Antibody substitutions against an HMA domain-containing protein

The target is an HMA domain-containing protein, possibly just one domain of it. The binding site is built mainly from strands, with a neighbouring loop and some helical surface, and it mixes charged, polar and hydrophobic side chains.

Target sequence: MMQYKIMLTARKMGGFCKSCIQEFSMTLEANDTADAVEKAKKQSGVNLDTHKININYIREVNQC

The binder is an antibody Fv of 226 residues.

Starting design: VH: QVQLVQSGAEVKKPGASVKVSCKAFGYTFTDYNLHWVRQAPGQGLEWVGWIDPDDGARNYAQKFQGRVTMTRDTSISTAYMELSRLRSDDTAVYYCAREGIYFGGLGIWGQGTMVTVSS VL: DIQMTQSPSSVSASVGDRVTIACRASESVLEFLNWYQQRPGKAPQLLIYANDLLHSGVPSRFSGSGSGTDFTLTINSLQPEDFATYYCQQHKLDLFTFGGGTKLEIK

Structure prediction before any mutation:
């Protein structure tokens, strides 16, 4: 597994969203980008039945 | 293949409204946010707002709040931007552009729609 | 709103030159920064996303660097097709702002 730095926003579904956007930042271990995204969604605690997530940043973190 | 095709040029008088369309081809319309960006002649790019075609959610630049409405019709994979109470400084090319899945990049652009507002 | 200031507003250069274009944000945008190229009479095209990742098909002579508030686009060994206007764009909190642009002209 590799470390990924992920930043995402979450918003309530539908309508006009001026101040409903929440920003999340996390570092987590994952097998690839898709796995990292799924883990980030779970770790955010965002209710995916009512909110949408946008991934603003995802990058593998090197451990030199 | 993947492309955005916009409606034709418009000439409007001050105080009128304009509605520009952007039809998507070659991808699943509801999977990607669409943005509108305008450019006055000889000027830079100006972000107008985005719409999520999946749920209809939208967010506009502060400058356009109260004058712009973004909508979509998912049955024909088409997004719309309507700008009301037009004035001469709204004269610009209006682009639709598709955001990628990650990183907020606008990777697919329409051809642009010239909107001219004159007396 | 986050304001994006580009400098210089224009630059004259010759084929083969190395050019650096700066973009400054009024507050930190982390690495939520993209670069676009616009040739005369054409729609803009995405050049760099996530500060330093090249979009598909973009030549390696283009590079991005920086973080937070200060960002740089570098073009090594300018080619004739690189004479265009370049825009930076931030997208923090899903709110987009473009810089004022930098016009790159042939000397």
């Amino acid at each position: 597994m590799m470390q990924y730095k992920i930043m995402l926003t979450a918003r309530k579904m539908g309508g006009f969203c001026k101040s409903c956007i929440q920003e999340f930042s996390m570092t987590l271990e994952a097998n690839d980008t898709a796995d990292a995204v799924e883990k980030a969604k779970k770790q955010s605690g965002v209710n995916l039945d009512t909110h949408k997530i946008n991934i603003n940043y995802i990058r593998e973190v090197n451990q030199c | 293949q993947v492309q955005l095709v916009q409606s034709g040029a418009e000439v409007k008088k001050p105080g009128a409204s304009v509605k520009v369309s952007c039809k998507a081809f070659g991808y699943t319309f509801t999977d990607y946010n669409l943005h509108w960006v305008r450019q006055a002649p000889g000027q830079g790019l100006e972000w107008v707002g985005w719409i999520d075609p999946d749920d209809g959610a939208r967010n506009y630049a502060q400058k356009f709040q109260g004058r712009v409405t973004m909508t979509r019709d998912t049955s024909i994979s088409t997004a719309y931007m309507e700008l009301s109470r037009l004035r001469s400084d709204d004269t610009a090319v209006y682009y639709c552009a598709r955001e990628g899945i990650y990183f907020g990049g606008l990777g697919i652009w329409g051809q642009g729609t010239m909107v001219t507002v004159s007396s | 709103d986050i304001q994006m200031t580009q400098s210089p507003s224009s630059v004259s250069a010759s084929v083969g030159d190395r050019v650096t274009i700066a973009c400054r944000a009024s507050e930190s945008v982390l690495e939520f920064l993209n670069w676009y190229q616009q040739r005369p009479g054409k729609a803009p095209q995405l050049l760099i996303y996530a500060n330093d990742l090249l979009h598909s098909g973009v030549p390696s002579r283009f590079s991005g660097s920086g973080s937070g508030t200060d960002f740089t686009l570098t073009i090594n060994s300018l080619q004739p097709e690189d004479f265009a206007t370049y825009y930076c764009q931030q997208h923090k909190l899903d709110l987009f702002t473009f810089g004022g642009g930098t016009k790159l002209e042939i000397k």

Binder residues are marked HC (heavy chain) or LC (light chain), and unmarked residues belong to the target. Numbering is sequential along each chain. All structures and binding effects here are computed, not measured, and may be mistaken. Each candidate is compared with the baseline, the best design so far, beginning with the starting design.

1. Q: What does HC Ala57Thr + LC Glu31Tyr do? HC Ala57 in CDR-H2 rests against Gly14, while LC Glu31 in CDR-L1 lies against Tyr57 and hydrogen-bonds to it. A: The candidate is a much poorer predicted binder, with no reliable placement on the target. Crowding at the loop or loss of the hydrogen bond could be responsible, but this pair cannot separate them.

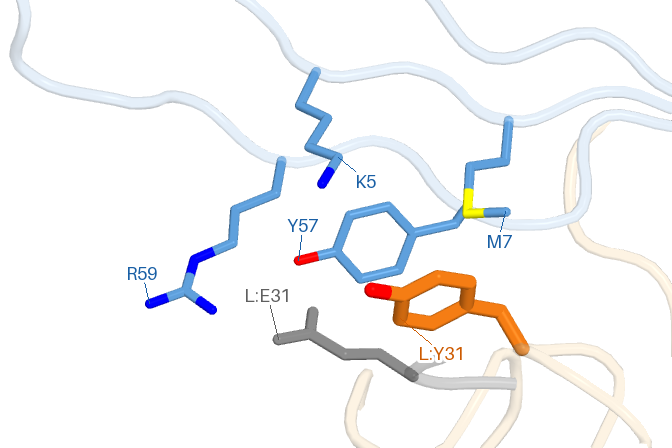
LC Glu31Tyr beside Lys5, Met7, Tyr57 and Arg59, with the old side chain gray, the new one orange and target residues blue. Dashes in these pictures mark polar contacts in a single prediction; the text follows the consensus of the predictions, so the two can differ.

2. Q: How does LC Glu31Tyr fare alone, replacing the glutamate that bonds to Tyr57? A: It is predicted to be strongly deleterious, and the binding pose is again uncertain. This substitution is enough for a large loss, perhaps because a bulky, neutral ring cannot reproduce the carboxylate's interactions.

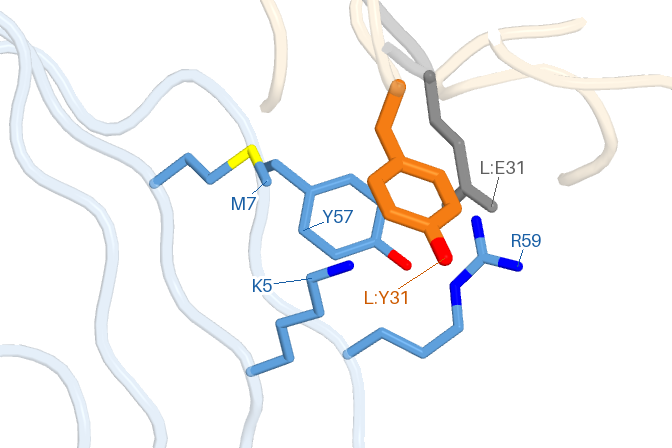
LC Glu31Tyr laid onto the earlier design's pose, near Lys5, Met7, Tyr57 and Arg59.

3. Q: LC Asp52 in CDR-L2 forms a salt bridge with Arg59. What follows from LC Asp52Glu? A: The result is a poorer predicted binder without a dependable pose. Since the charge is unchanged, the extra methylene may put the carboxylate at a less suitable distance from the arginine.

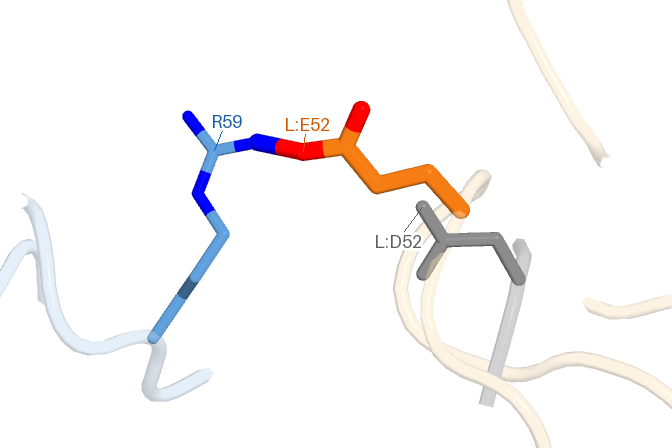
LC Asp52Glu beside target Arg59.

4. Q: What happens with HC Asp52Tyr + Asp55Gly in CDR-H2? HC Asp52 forms salt bridges with Arg11 and Lys52. HC Asp55 pairs with Arg11, touches Met13 and Gly14, and hydrogen-bonds to the Gly14 backbone. A: The pair is predicted to be highly deleterious, and no convincing complex emerges. Removing both acids probably leaves this basic patch short of partners, though their individual shares are unknown.

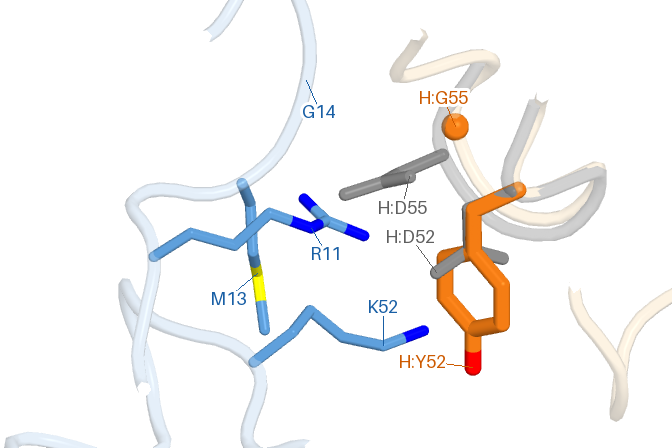
HC Asp52Tyr + Asp55Gly laid onto the earlier design's pose, with Arg11, Met13, Gly14 and Lys52.

5. Q: HC Tyr102 in CDR-H3 sits against Thr33, Val37, Ile55 and Ile58, and LC Asp52 pairs with Arg59. How does HC Tyr102Leu + LC Asp52Trp compare? A: It is a far poorer predicted binder, whose contacts cannot be assigned reliably. Leucine may cover the hydrophobic patch less fully, and tryptophan cannot form the salt bridge. Either could account for the loss.

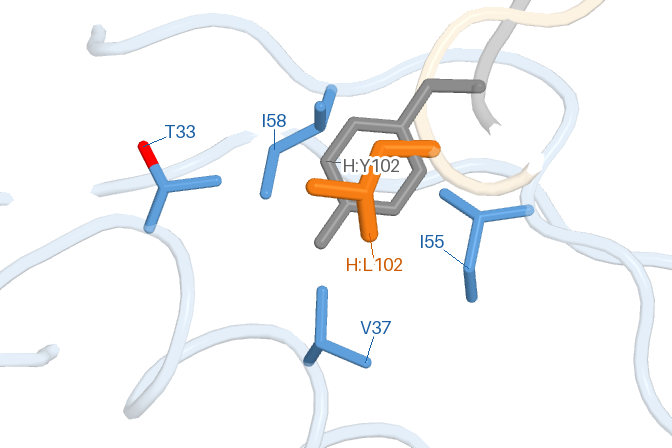
HC Tyr102Leu among Thr33, Val37, Ile55 and Ile58.

6. Q: What does HC Tyr102Pro do at that same patch between helix and strand? A: Proline is predicted to be strongly deleterious, leaving the pose unresolved. It removes the broad aromatic surface and restricts the backbone, so both packing and loop shape may suffer.

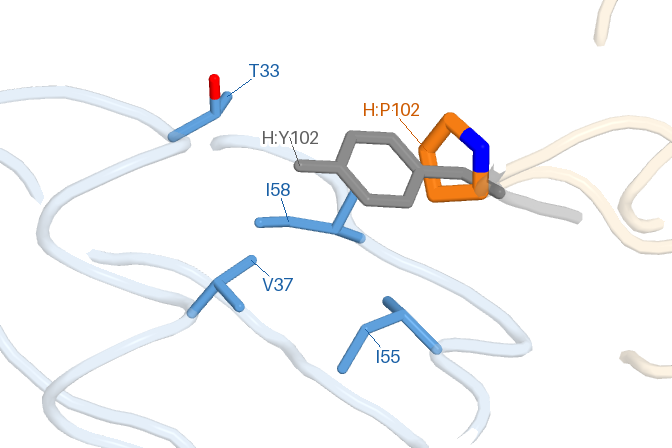
HC Tyr102Pro among Thr33, Val37, Ile55 and Ile58.

7. Q: Next door, HC Phe103 touches Tyr57 and Ile58 and makes a backbone-to-backbone hydrogen bond with Ile55. What is the effect of HC Phe103Ser? A: This is a better predicted binder and becomes the baseline. The serine only grazes Ile55 and Asn56, and HC Arg58 loses its packing against Phe16. These contacts do not explain the gain.

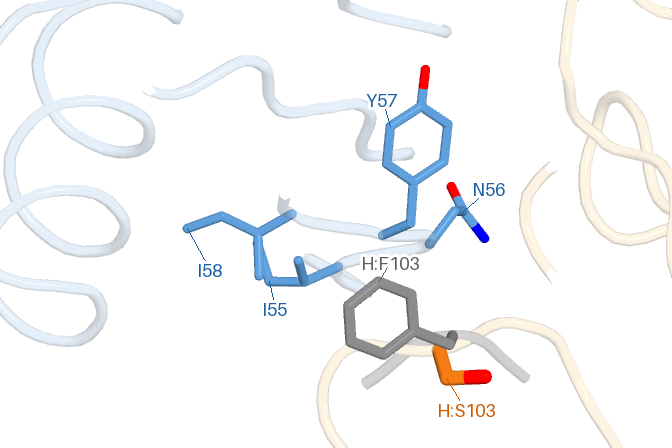
HC Phe103Ser alongside Ile55, Asn56, Tyr57 and Ile58.

8. Q: How does LC Asp52Phe + Asp94Glu fare? LC Asp52 pairs with Arg59, while LC Asp94 in CDR-L3 hydrogen-bonds to Thr9, Asn54 and Asn56. A: The combination is predicted to be deleterious. The phenylalanine lies against Arg59 without a salt bridge. The glutamate keeps the bonds to Thr9 and Asn54 and reaches Phe16, but loses Asn56. The new packing may not repay the lost polar interactions.

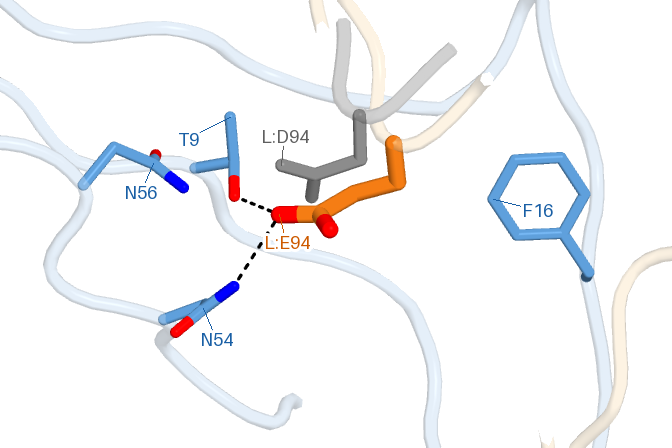
LC Asp94Glu with Thr9, Phe16, Asn54 and Asn56.

9. Q: HC Arg58 now just brushes Phe16, and LC Asp52 pairs with Arg59. What comes of HC Arg58His + LC Asp52Phe? A: A much poorer predicted binder results. The histidine also only brushes Phe16, the new phenylalanine rests on Arg59, and LC Phe32 gains contact with Glu23. The missing salt bridge, shared with candidate 8, is a plausible cause, although the histidine may contribute.

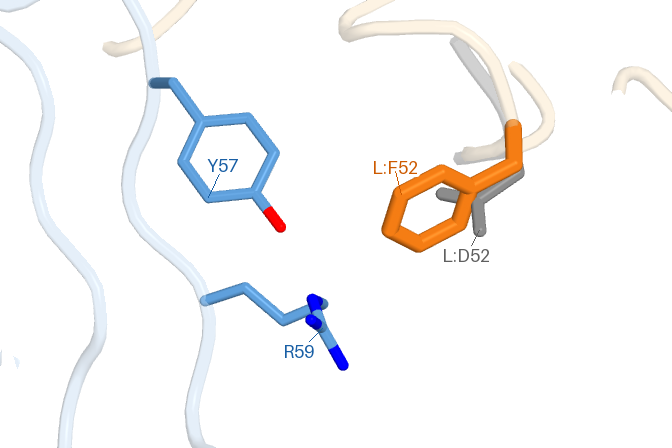
LC Asp52Phe near Tyr57 and Arg59.

10. Q: What does HC Asp55Glu do where the aspartate engages Arg11, Met13 and Gly14? A: It is predicted to be deleterious. The salt bridge and the bond to the Gly14 backbone survive, but packing against Gly14 goes. Elsewhere, HC Trp50 gains contact with Arg11 and LC Asp94 loses its bond to Asn56. The longer acid may shift the fit across the interface.

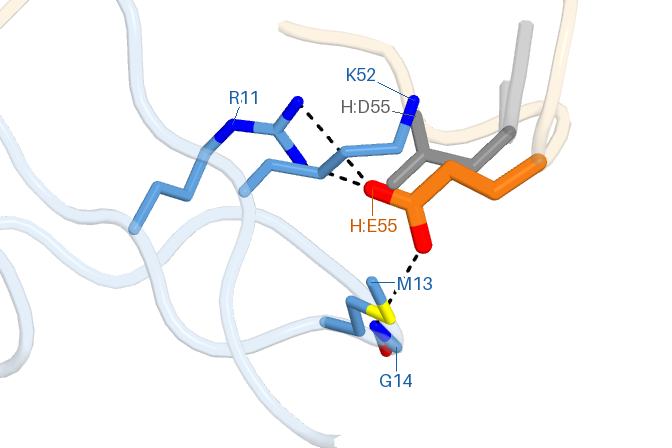
HC Asp55Glu with Arg11, Met13, Gly14 and Lys52.

11. Q: How does HC Asp55Tyr compare, putting a ring in place of the acid that holds Arg11 and the Gly14 backbone? A: This candidate is a far poorer predicted binder and has no trustworthy pose. Together with candidate 10, it suggests that the position needs both negative charge and a short side chain.

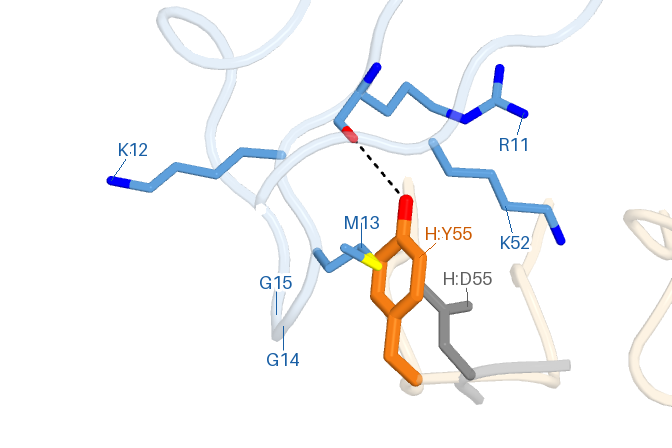
HC Asp55Tyr near Arg11, Met13, Gly14, Gly15 and Lys52.

12. Q: In this baseline, LC Glu31 forms a salt bridge with Lys5 as well as bonding to Tyr57. What follows from LC Glu31Met? A: The substitution is predicted to be highly deleterious, and the complex is poorly defined. Methionine is similar in size to glutamate, so its result and tyrosine's point to the missing carboxylate more than to bulk.

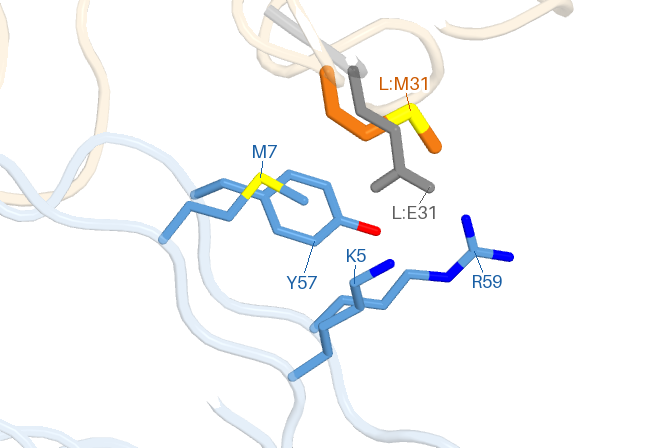
LC Glu31Met beside Lys5, Met7, Tyr57 and Arg59.

13. Q: LC Leu95 in CDR-L3 leans on Lys18. What is the effect of LC Leu95Val? A: It is predicted to be about neutral, and the baseline stays. The shorter valine makes no lasting contact with the target, which suggests that this packing contributes little.

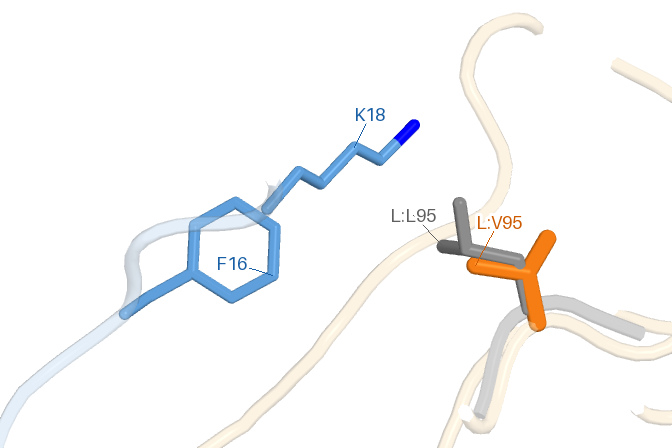
LC Leu95Val with Phe16 and Lys18.

14. Q: What happens with LC Phe32Leu in CDR-L1, where the ring touches Met7 and Asn56? A: Leucine is predicted to be beneficial and joins HC Ser103 in the baseline. It retains both contacts and adds Tyr57. A smaller, branched hydrophobic side chain may settle more easily against these strands.

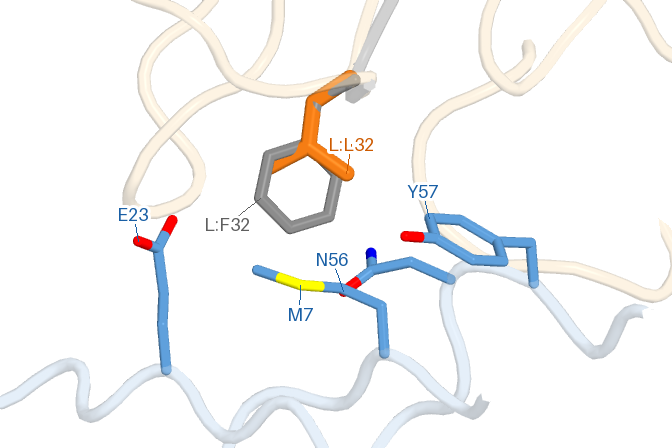
LC Phe32Leu among Met7, Glu23, Asn56 and Tyr57.

15. Q: LC Leu32 touches Met7, Asn56 and Tyr57, while LC Asp94 now rests on Ile21. How does LC Leu32Asn + Asp94Leu fare? A: It is a comparable predicted binder and is not carried forward. The asparagine hydrogen-bonds to Asn56 and touches Tyr57, and the new leucine meets Thr9, Arg11 and Asn54. HC Trp50 gains contact with Arg11 and LC Lys92 with Glu23, while heavy-chain contacts with Met13, Gly14 and Phe16 are lost. Gains and losses may cancel.

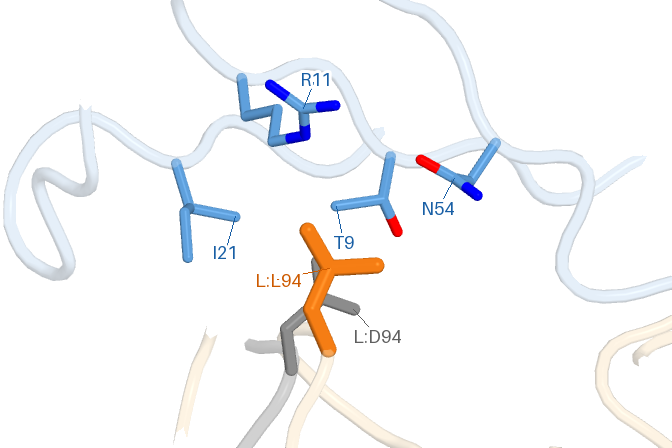
LC Asp94Leu with Thr9, Arg11, Ile21 and Asn54.

16. Q: What does HC Ser103Phe + Gly104Arg do? HC Ser103 now touches Asn54 and hydrogen-bonds through its backbone to Ile55 and Asn56, whereas HC Gly104 has no consistent contact. A: The pair gives a better predicted binder and becomes the baseline. The restored phenylalanine only skims Ile55 and Asn56, while the arginine lies along Asn54, Ile55 and Asn56. HC Asn33 gains a hydrogen bond to Asn54, HC Ala57 reaches Gly15, and LC Leu95 reaches Phe16. The arginine's long side chain may help cover the strand, but neither substitution is tested alone here.

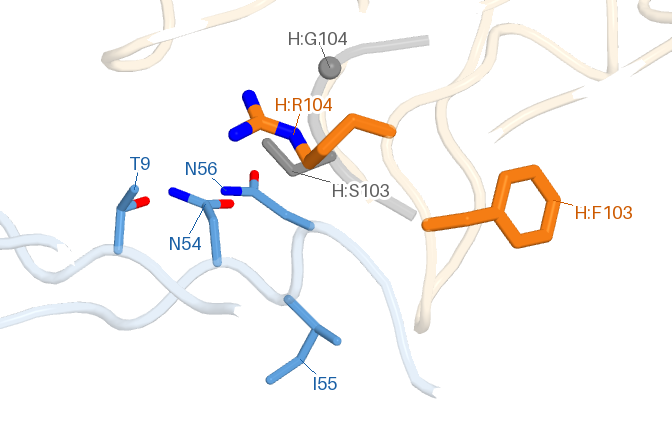
HC Ser103Phe + Gly104Arg near Thr9, Asn54, Ile55 and Asn56.

17. Q: HC Ile101 in CDR-H3 makes only glancing contact with Ile55. What comes of HC Ile101Glu? A: The change is predicted to be essentially neutral and is not kept. Glutamate finds no steady partner on the target, consistent with a position at the margin of the interface.

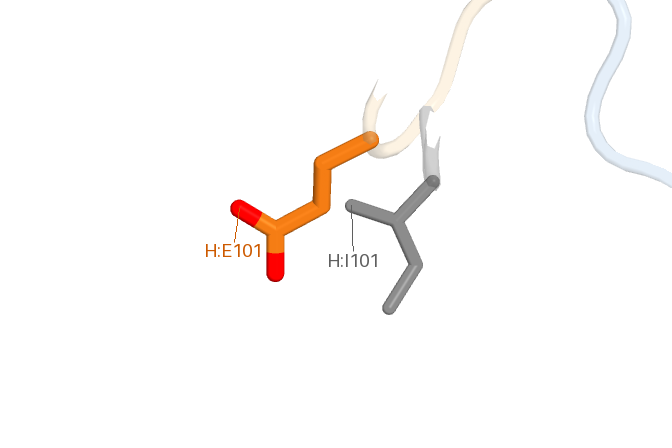
HC Ile101Glu, with no target residue close enough to be drawn.

18. Q: How does HC Ile101Asn + LC Leu95Asp compare? HC Ile101 grazes Ile55, and LC Leu95 rests against Phe16 and Lys18. A: It is a similar predicted binder, so the baseline stands. The asparagine has no persistent target contact, while the aspartate forms a salt bridge with Lys18. HC Arg104 gains a backbone hydrogen bond with Asn56, but some packing against Thr9, Met13 and Gly14 disappears. Those losses, or the cost of stripping water from the charges, may offset the new bonds.

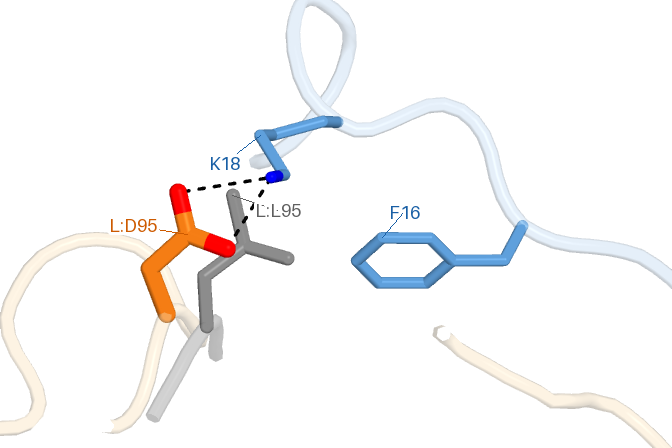
LC Leu95Asp with Phe16 and Lys18.

The best design overall is candidate 16, a far better predicted binder than the start, with a confidently modelled interface. It differs from the start by HC Gly104Arg + LC Phe32Leu, since HC position 103 has returned to phenylalanine.

Final design: VH: QVQLVQSGAEVKKPGASVKVSCKAFGYTFTDYNLHWVRQAPGQGLEWVGWIDPDDGARNYAQKFQGRVTMTRDTSISTAYMELSRLRSDDTAVYYCAREGIYFRGLGIWGQGTMVTVSS VL: DIQMTQSPSSVSASVGDRVTIACRASESVLELLNWYQQRPGKAPQLLIYANDLLHSGVPSRFSGSGSGTDFTLTINSLQPEDFATYYCQQHKLDLFTFGGGTKLEIK

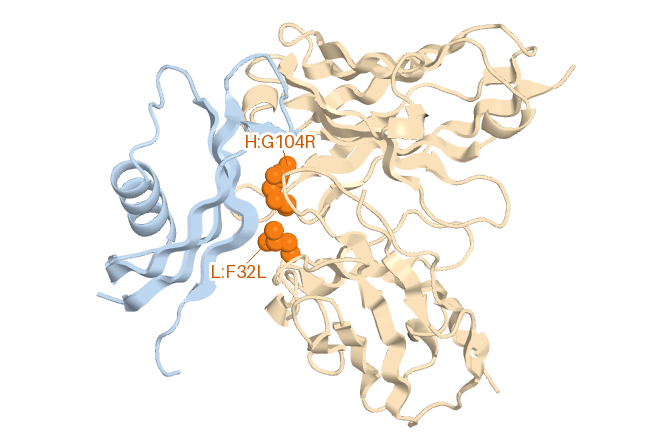
The whole final complex, with the target pale blue, the binder pale orange and side chains that differ from the start as orange spheres.

Against this target, the predictions favor acids of suitable length facing the basic residues. HC Asp55 serves Arg11 and the Gly14 backbone, LC Asp52 pairs with Arg59, and LC Glu31 engages Lys5 and Tyr57. HC Asp52 and HC Asp54 complete the modelled acidic cluster at Arg11 and Lys52, though neither is varied alone.

For packing, they favor tyrosine at HC 102 against Thr33, Val37 and Ile58, and leucine over phenylalanine at LC 32 against Met7, Asn56 and Tyr57. They also favor arginine at HC 104, in company with HC Phe103, along the strand from Asn54 to Asn56. HC 101 and LC 95 appear tolerant of the substitutions tried.

The changes to avoid, by these predictions, are replacing LC Glu31 or HC Asp55 with uncharged side chains, lengthening HC Asp55 or LC Asp52 to glutamate, and putting proline at HC 102. Aromatic residues at LC 52 also look unfavorable, although they appear only alongside other substitutions.